Mutating a nanobody against an anti-sigma factor antagonist

The starting design is a nanobody modelled against a mostly helical face of an anti-sigma factor antagonist from Acidobacteriota. Every structure and binding effect described here is computed, and none is measured.

Target sequence: MPVSLRKQGSVAILELNGKLSLGNSLEEFRAKWSDAVATGARDLVINLTRVPMVDSSGIGSLIRCHSAVTAAGGKVRLVGVGEMVRQSLKVTRLERVFEFYGDEASALASLGASA

Starting nanobody: QVQLVESGGGLVQAGGSLRLSCAVSGRTSDIDLMGWFRQAPGKEREFVATILVILDLKLYADSVKGRFTISRDTAKNMVFLQMNSLKIEDTALYYCAVDTPDSTGKVYRPENYNYWGQGTQVTVSS

Numbering is sequential along each chain and follows no antibody scheme. The binder's CDR1 and CDR3 gather around target R93 and R96, with binder D32 forming salt bridges to both and binder D99 to R96. CDR2 lays aliphatic side chains against target R93, L94 and V97, while the framework reaches target T70 and K75.

The first mutant changes P to K at position 101, in CDR3, and predicted binding is improved. Proline's backbone forms a hydrogen bond with target R93, whereas lysine only grazes that residue, so the contacts do not explain the gain. Freeing the loop from proline's rigid ring may play a part. K101 is carried forward.

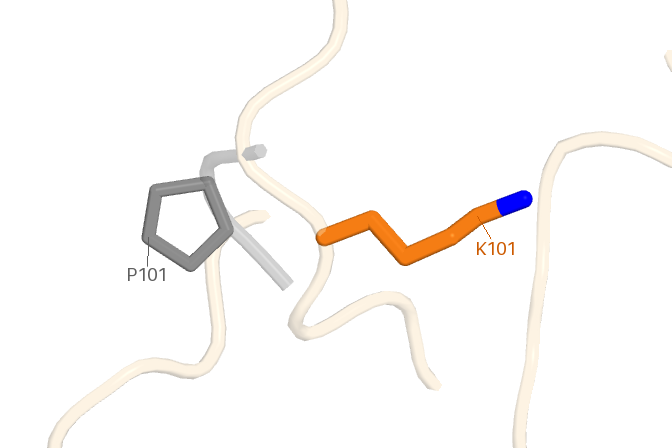
P to K at position 101, with the old binder laid onto the new pose, the old side chain gray and the new one orange; target residues, otherwise blue, are too distant to be drawn. Throughout, dashed lines are the polar contacts of just the one model drawn; the text follows the consensus of the predictions, so the two can differ.

With N to G at position 112, also in CDR3, computed binding drops sharply. Asparagine makes only marginal contact with target R96, yet the mutant cannot be placed reliably on the target. Glycine's flexibility could be unsettling the loop that faces the arginines. N112 stays.

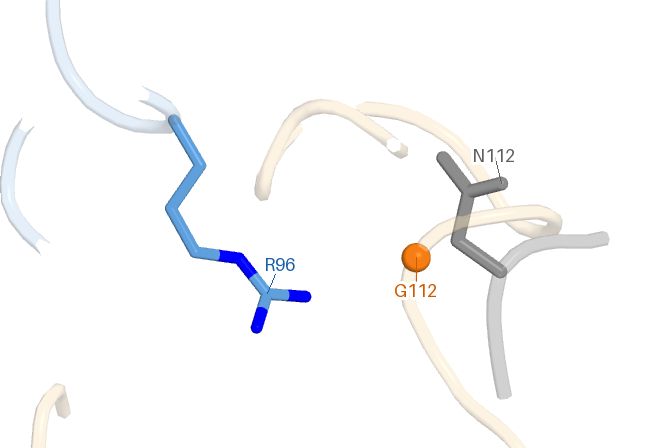
N to G at position 112, with target R96.

In CDR2, L to Y at position 57 makes the modelled interaction stronger. Leucine only brushes target I63, S67, L94 and V97. Tyrosine rests against I63, H66 and S67 on a target helix, and forms hydrogen bonds with H66 and the backbone of S67. A long aromatic side chain with a polar tip appears to suit this partly nonpolar, partly polar patch. Y57 joins K101 in the best design so far.

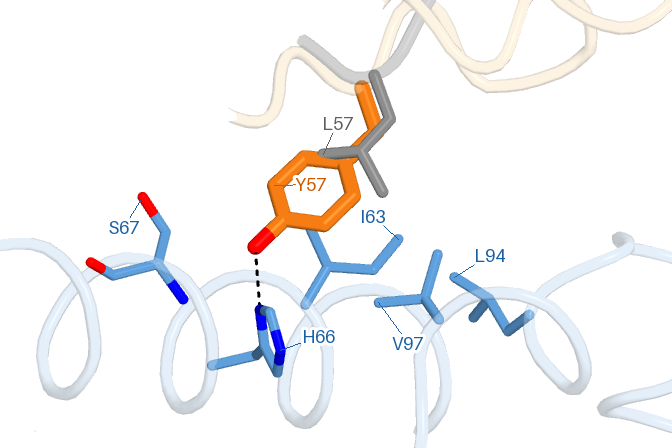
L to Y at position 57, with target I63, H66, S67, L94 and V97.

The mutation Y to F at position 57 is computed to be unfavorable. Phenylalanine still lies against target I63 and H66 and also meets L94 and V97, but the hydrogen bonds to H66 and S67 disappear. The two side chains differ only by a hydroxyl, which suggests that this group contributes something the added nonpolar contact cannot replace. Tyrosine is kept.

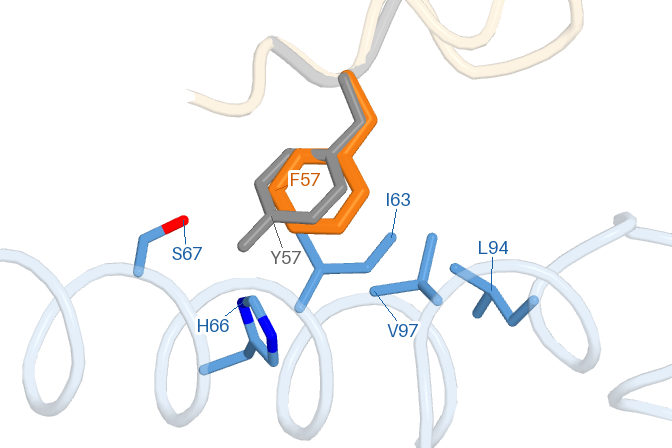
Y to F at position 57, with target I63, H66, S67, L94 and V97.

Changing G to Q at position 105, in CDR3, reduces predicted binding. The backbone hydrogen bond from this position to target R96 survives, but nearby binder S103 loses its own hydrogen bond to that arginine. Making room for a side chain probably shifts the loop, so that the cost shows up at a neighbour. G105 remains.

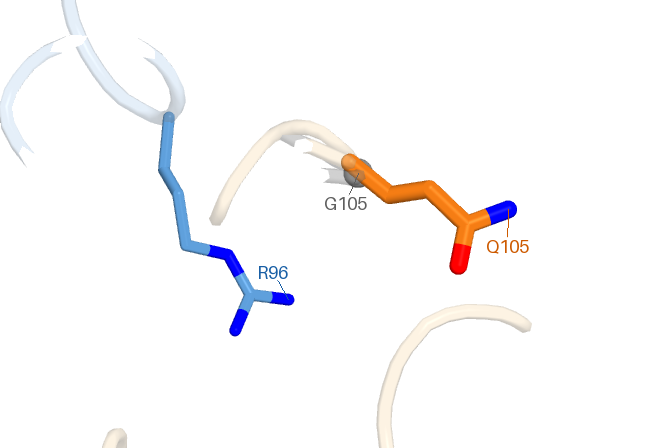
G to Q at position 105, beside target R96.

The next mutant combines Y to L at position 57 with D to P at position 99, and the modelled interaction gets much weaker. No dependable pose emerges. The binder gives up both tyrosine's hydrogen bonds to the target helix and aspartate's salt bridge to target R96, and proline may also distort CDR3. Leucine has already fared worse than tyrosine, but proline's share of the loss cannot be separated out. Neither mutation is kept.

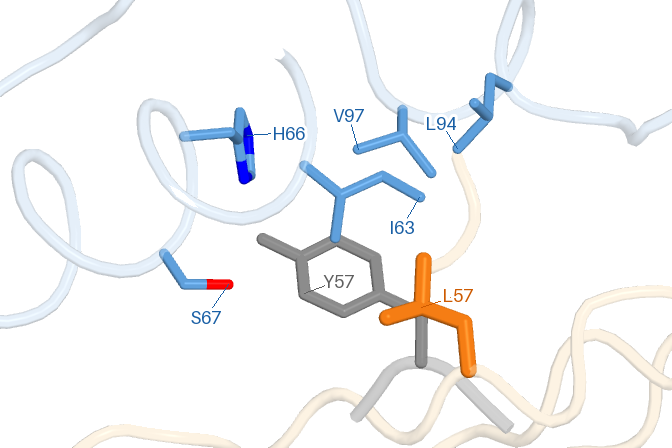
Y to L at position 57, with target I63, H66, S67, L94 and V97.

In CDR1, D to R at position 32 sends computed binding far down. Aspartate lies against target R93 and pairs its negative charge with both R93 and R96. With arginine there, the binder has no convincing placement. A large positive side chain facing two target arginines would be expected to repel and crowd them, so charge reversal is a likely cause. D32 stays.

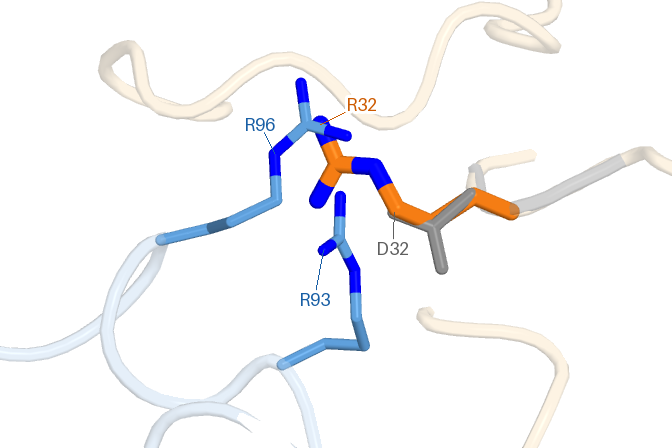
D to R at position 32, with the mutant laid onto the earlier design's pose beside target R93 and R96.

Two CDR3 mutations come together, D to S at position 99 and S to Q at position 103, and computed binding goes up. At binder position 99, the salt bridge to target R96 becomes a hydrogen bond. Position 103 keeps its backbone hydrogen bond to target R93 but loses serine's bond to R96.

The change spreads along the loop. The backbones of binder T104 and N112 gain hydrogen bonds to target R96, while binder D102 loses a salt bridge to target R93 and T104 comes away from target E95. The loop seems to settle around R96 with more help from its backbone, though neither mutation can be credited alone. Both are carried forward with Y57 and K101.

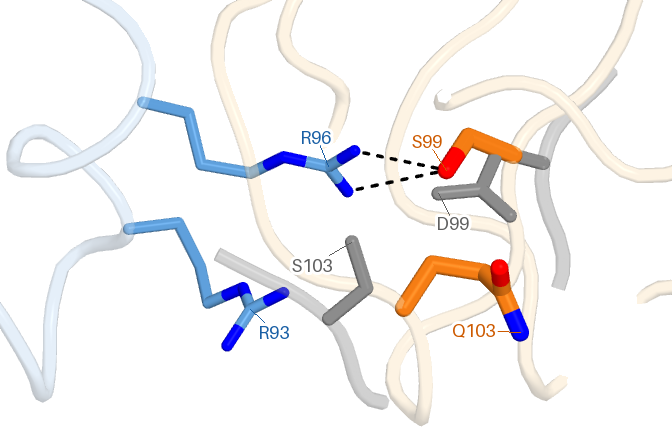
D to S at position 99 and S to Q at position 103, with target R93 and R96.

After G to W at position 105, predicted binding is greatly reduced. Glycine's backbone forms a hydrogen bond with target R96, while the tryptophan mutant yields no trustworthy pose. Taken with the milder loss from glutamine, this suggests a tight spot in CDR3 where the penalty grows with side-chain size. Glycine is retained.

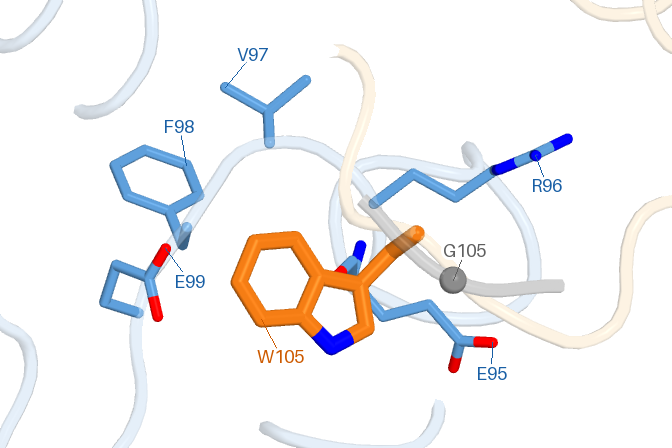
G to W at position 105, with the mutant laid onto the earlier design's pose beside target E95, R96, V97, F98 and E99.

The mutation V to L at position 107, in CDR3, is computed to be strongly unfavorable. The main chains of this residue and target R96 stay hydrogen bonded, but the side chain moves its packing from R96 to target V97. In CDR2, binder L59 loses contact with V97, L55 leaves target I63, and Y57 gains contact with V97 while losing its bond to the backbone of target S67. One extra carbon apparently disturbs the fit of a neighbouring loop. V107 stays.

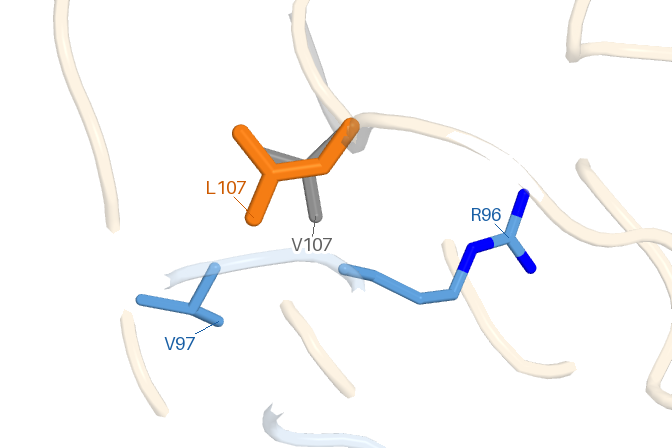
V to L at position 107, with target R96 and V97.

Changing T to V at position 104 leaves predicted binding essentially unchanged. Both residues form a hydrogen bond with target R96 through the CDR3 backbone. Valine has nearly threonine's shape, with a methyl in place of the hydroxyl, so that hydroxyl seems dispensable. The best design so far keeps T104.

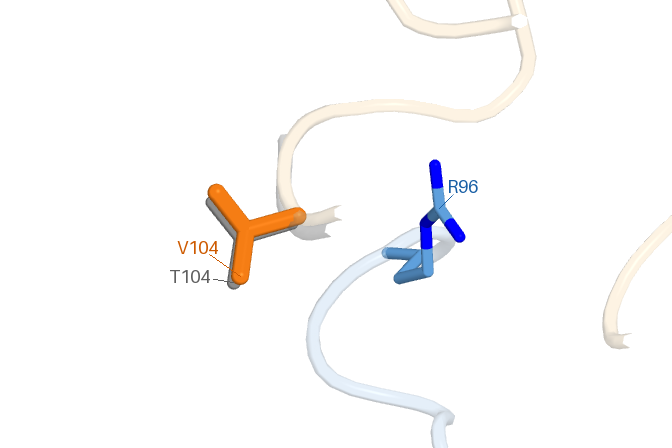
T to V at position 104, beside target R96.

With Y to I at position 57, the modelled interaction weakens greatly. Isoleucine holds on to target I63 alone, losing tyrosine's packing and hydrogen bonds at target H66 and S67. This shorter, branched side chain has no polar group and presumably cannot span that stretch of helix. Y57 remains.

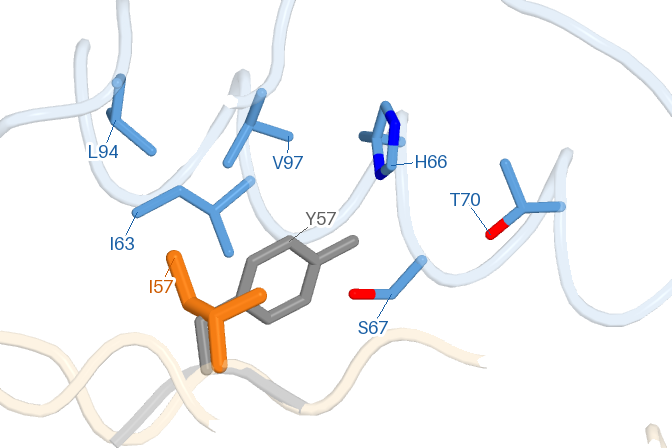
Y to I at position 57, with target I63, H66, S67, T70, L94 and V97.

Back in CDR1, D to E at position 32 lowers computed binding. Glutamate preserves the salt bridges to target R93 and R96 and still lies against R93. However, binder L33 loses its packing against R96, as does binder I54 against R93. The longer acid may hold the arginines in less snug positions, so length appears to matter along with charge. Aspartate is kept.

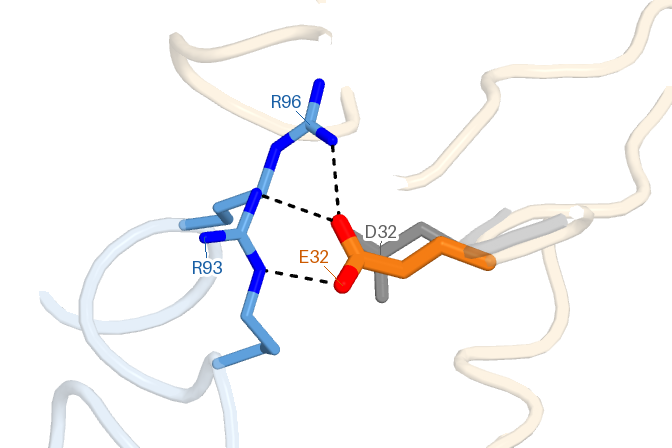
D to E at position 32, with target R93 and R96.

A CDR2 mutant pairs L to F at position 52 with Y to F at position 57, and predicted binding is sharply reduced. In the best design so far, L52 rests on target R93 and Y57 bonds to target H66 and S67; the mutant's placement is too uncertain to read contacts from. F57 alone brought a smaller loss in an earlier design, which hints that bulk at position 52 adds harm, although that mutation is not tested alone. Both are discarded.

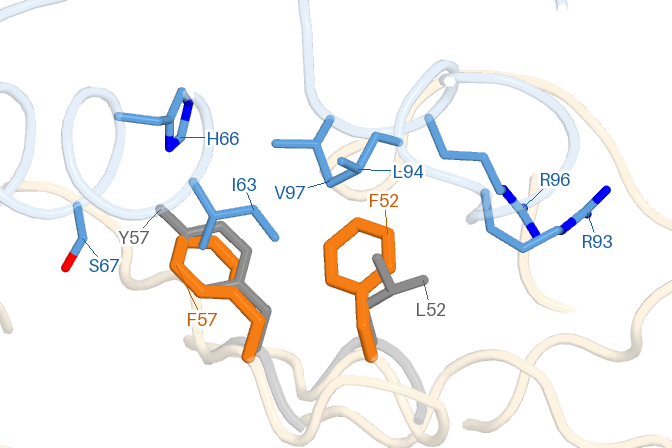
L to F at position 52 and Y to F at position 57, laid onto the earlier design's pose, with target residues including I63, H66, S67 and R93.

Also in CDR2, I to W at position 54 makes computed binding fall steeply. Isoleucine sits against target R93, whereas tryptophan loses that contact and merely skims target T92. Arginine has a nonpolar stem that an aliphatic side chain can cover, and the broad indole ring probably does not fit the same space. I54 stays.

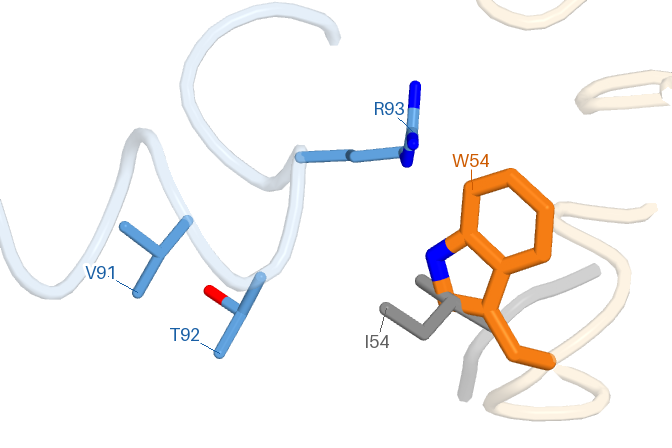
I to W at position 54, with target V91, T92 and R93.

Next door, L to F at position 55 leaves the modelled interaction about as strong as before. Phenylalanine keeps leucine's contacts with target I63 and L94 and adds target I59 and T92, while binder K65 stops packing against target T70. The gains and the loss may offset each other; touching more residues need not improve a prediction. L55 is retained.

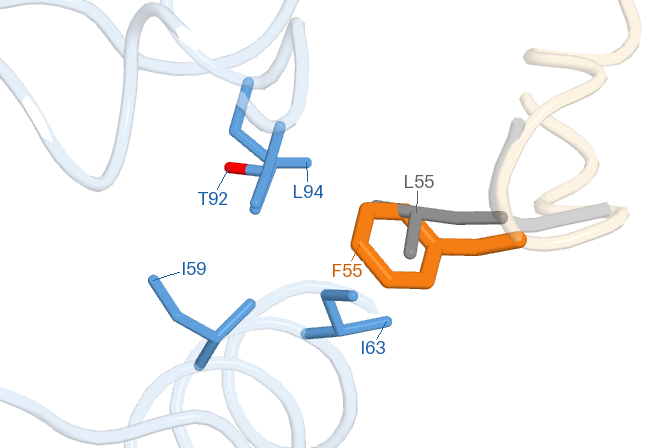
L to F at position 55, with target I59, I63, T92 and L94.

The mutation Y to H at position 57 is computed to be highly unfavorable. Histidine lies against target I63, S67 and V97 and forms hydrogen bonds with H66 and S67, so the contacts explain the size of the loss poorly. It does lack tyrosine's packing against H66 and its bond to the S67 backbone, which may reflect the smaller ring's shorter reach. Tyrosine stays.

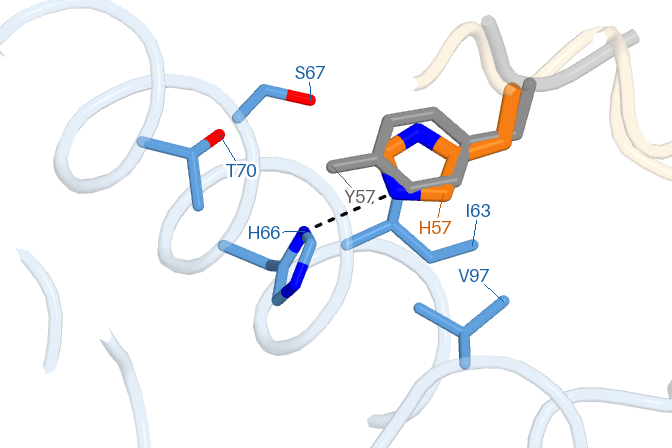
Y to H at position 57, with target I63, H66, S67, T70 and V97.

The best design overall carries L to Y at position 57, D to S at position 99, P to K at position 101 and S to Q at position 103. Its predicted binding is greatly improved over the start, and its interface is modelled with confidence.

Final nanobody: QVQLVESGGGLVQAGGSLRLSCAVSGRTSDIDLMGWFRQAPGKEREFVATILVILDYKLYADSVKGRFTISRDTAKNMVFLQMNSLKIEDTALYYCAVSTKDQTGKVYRPENYNYWGQGTQVTVSS

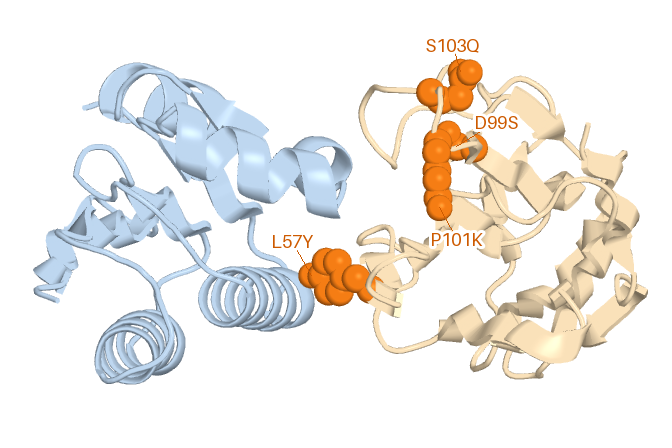
The whole final complex, with the target pale blue, the binder pale orange and the side chains that differ from the start as orange spheres.

The predictions favor a binder that closely surrounds target R93 and R96. Binder position 32 does best with a short acid, supported by aliphatic L33, L52 and I54. CDR3 holds the arginines largely through its backbone, with K101 and Q103 bonding to R93, and T104, G105, V107 and N112 to R96. The S99 and Q103 pair is favored even though it gives up salt bridges.

On the target helix bearing I63, H66 and S67, the predictions prefer tyrosine at binder position 57 to leucine, phenylalanine, isoleucine or histidine, apparently for its combination of reach, ring and hydroxyl. Binder L55 and L59 cover the nonpolar surface nearby. Further polar contacts, untested by mutation, link binder D62 to target K75, binder K65 and K106 to the target backbone, and binder Y108 to target E99.

Predicted binding tolerates phenylalanine at binder position 55 and valine at 104, without benefit. It argues against a positive charge or a longer acid at 32, extra bulk at 54, 105 or 107 and possibly 52, and glycine at 112.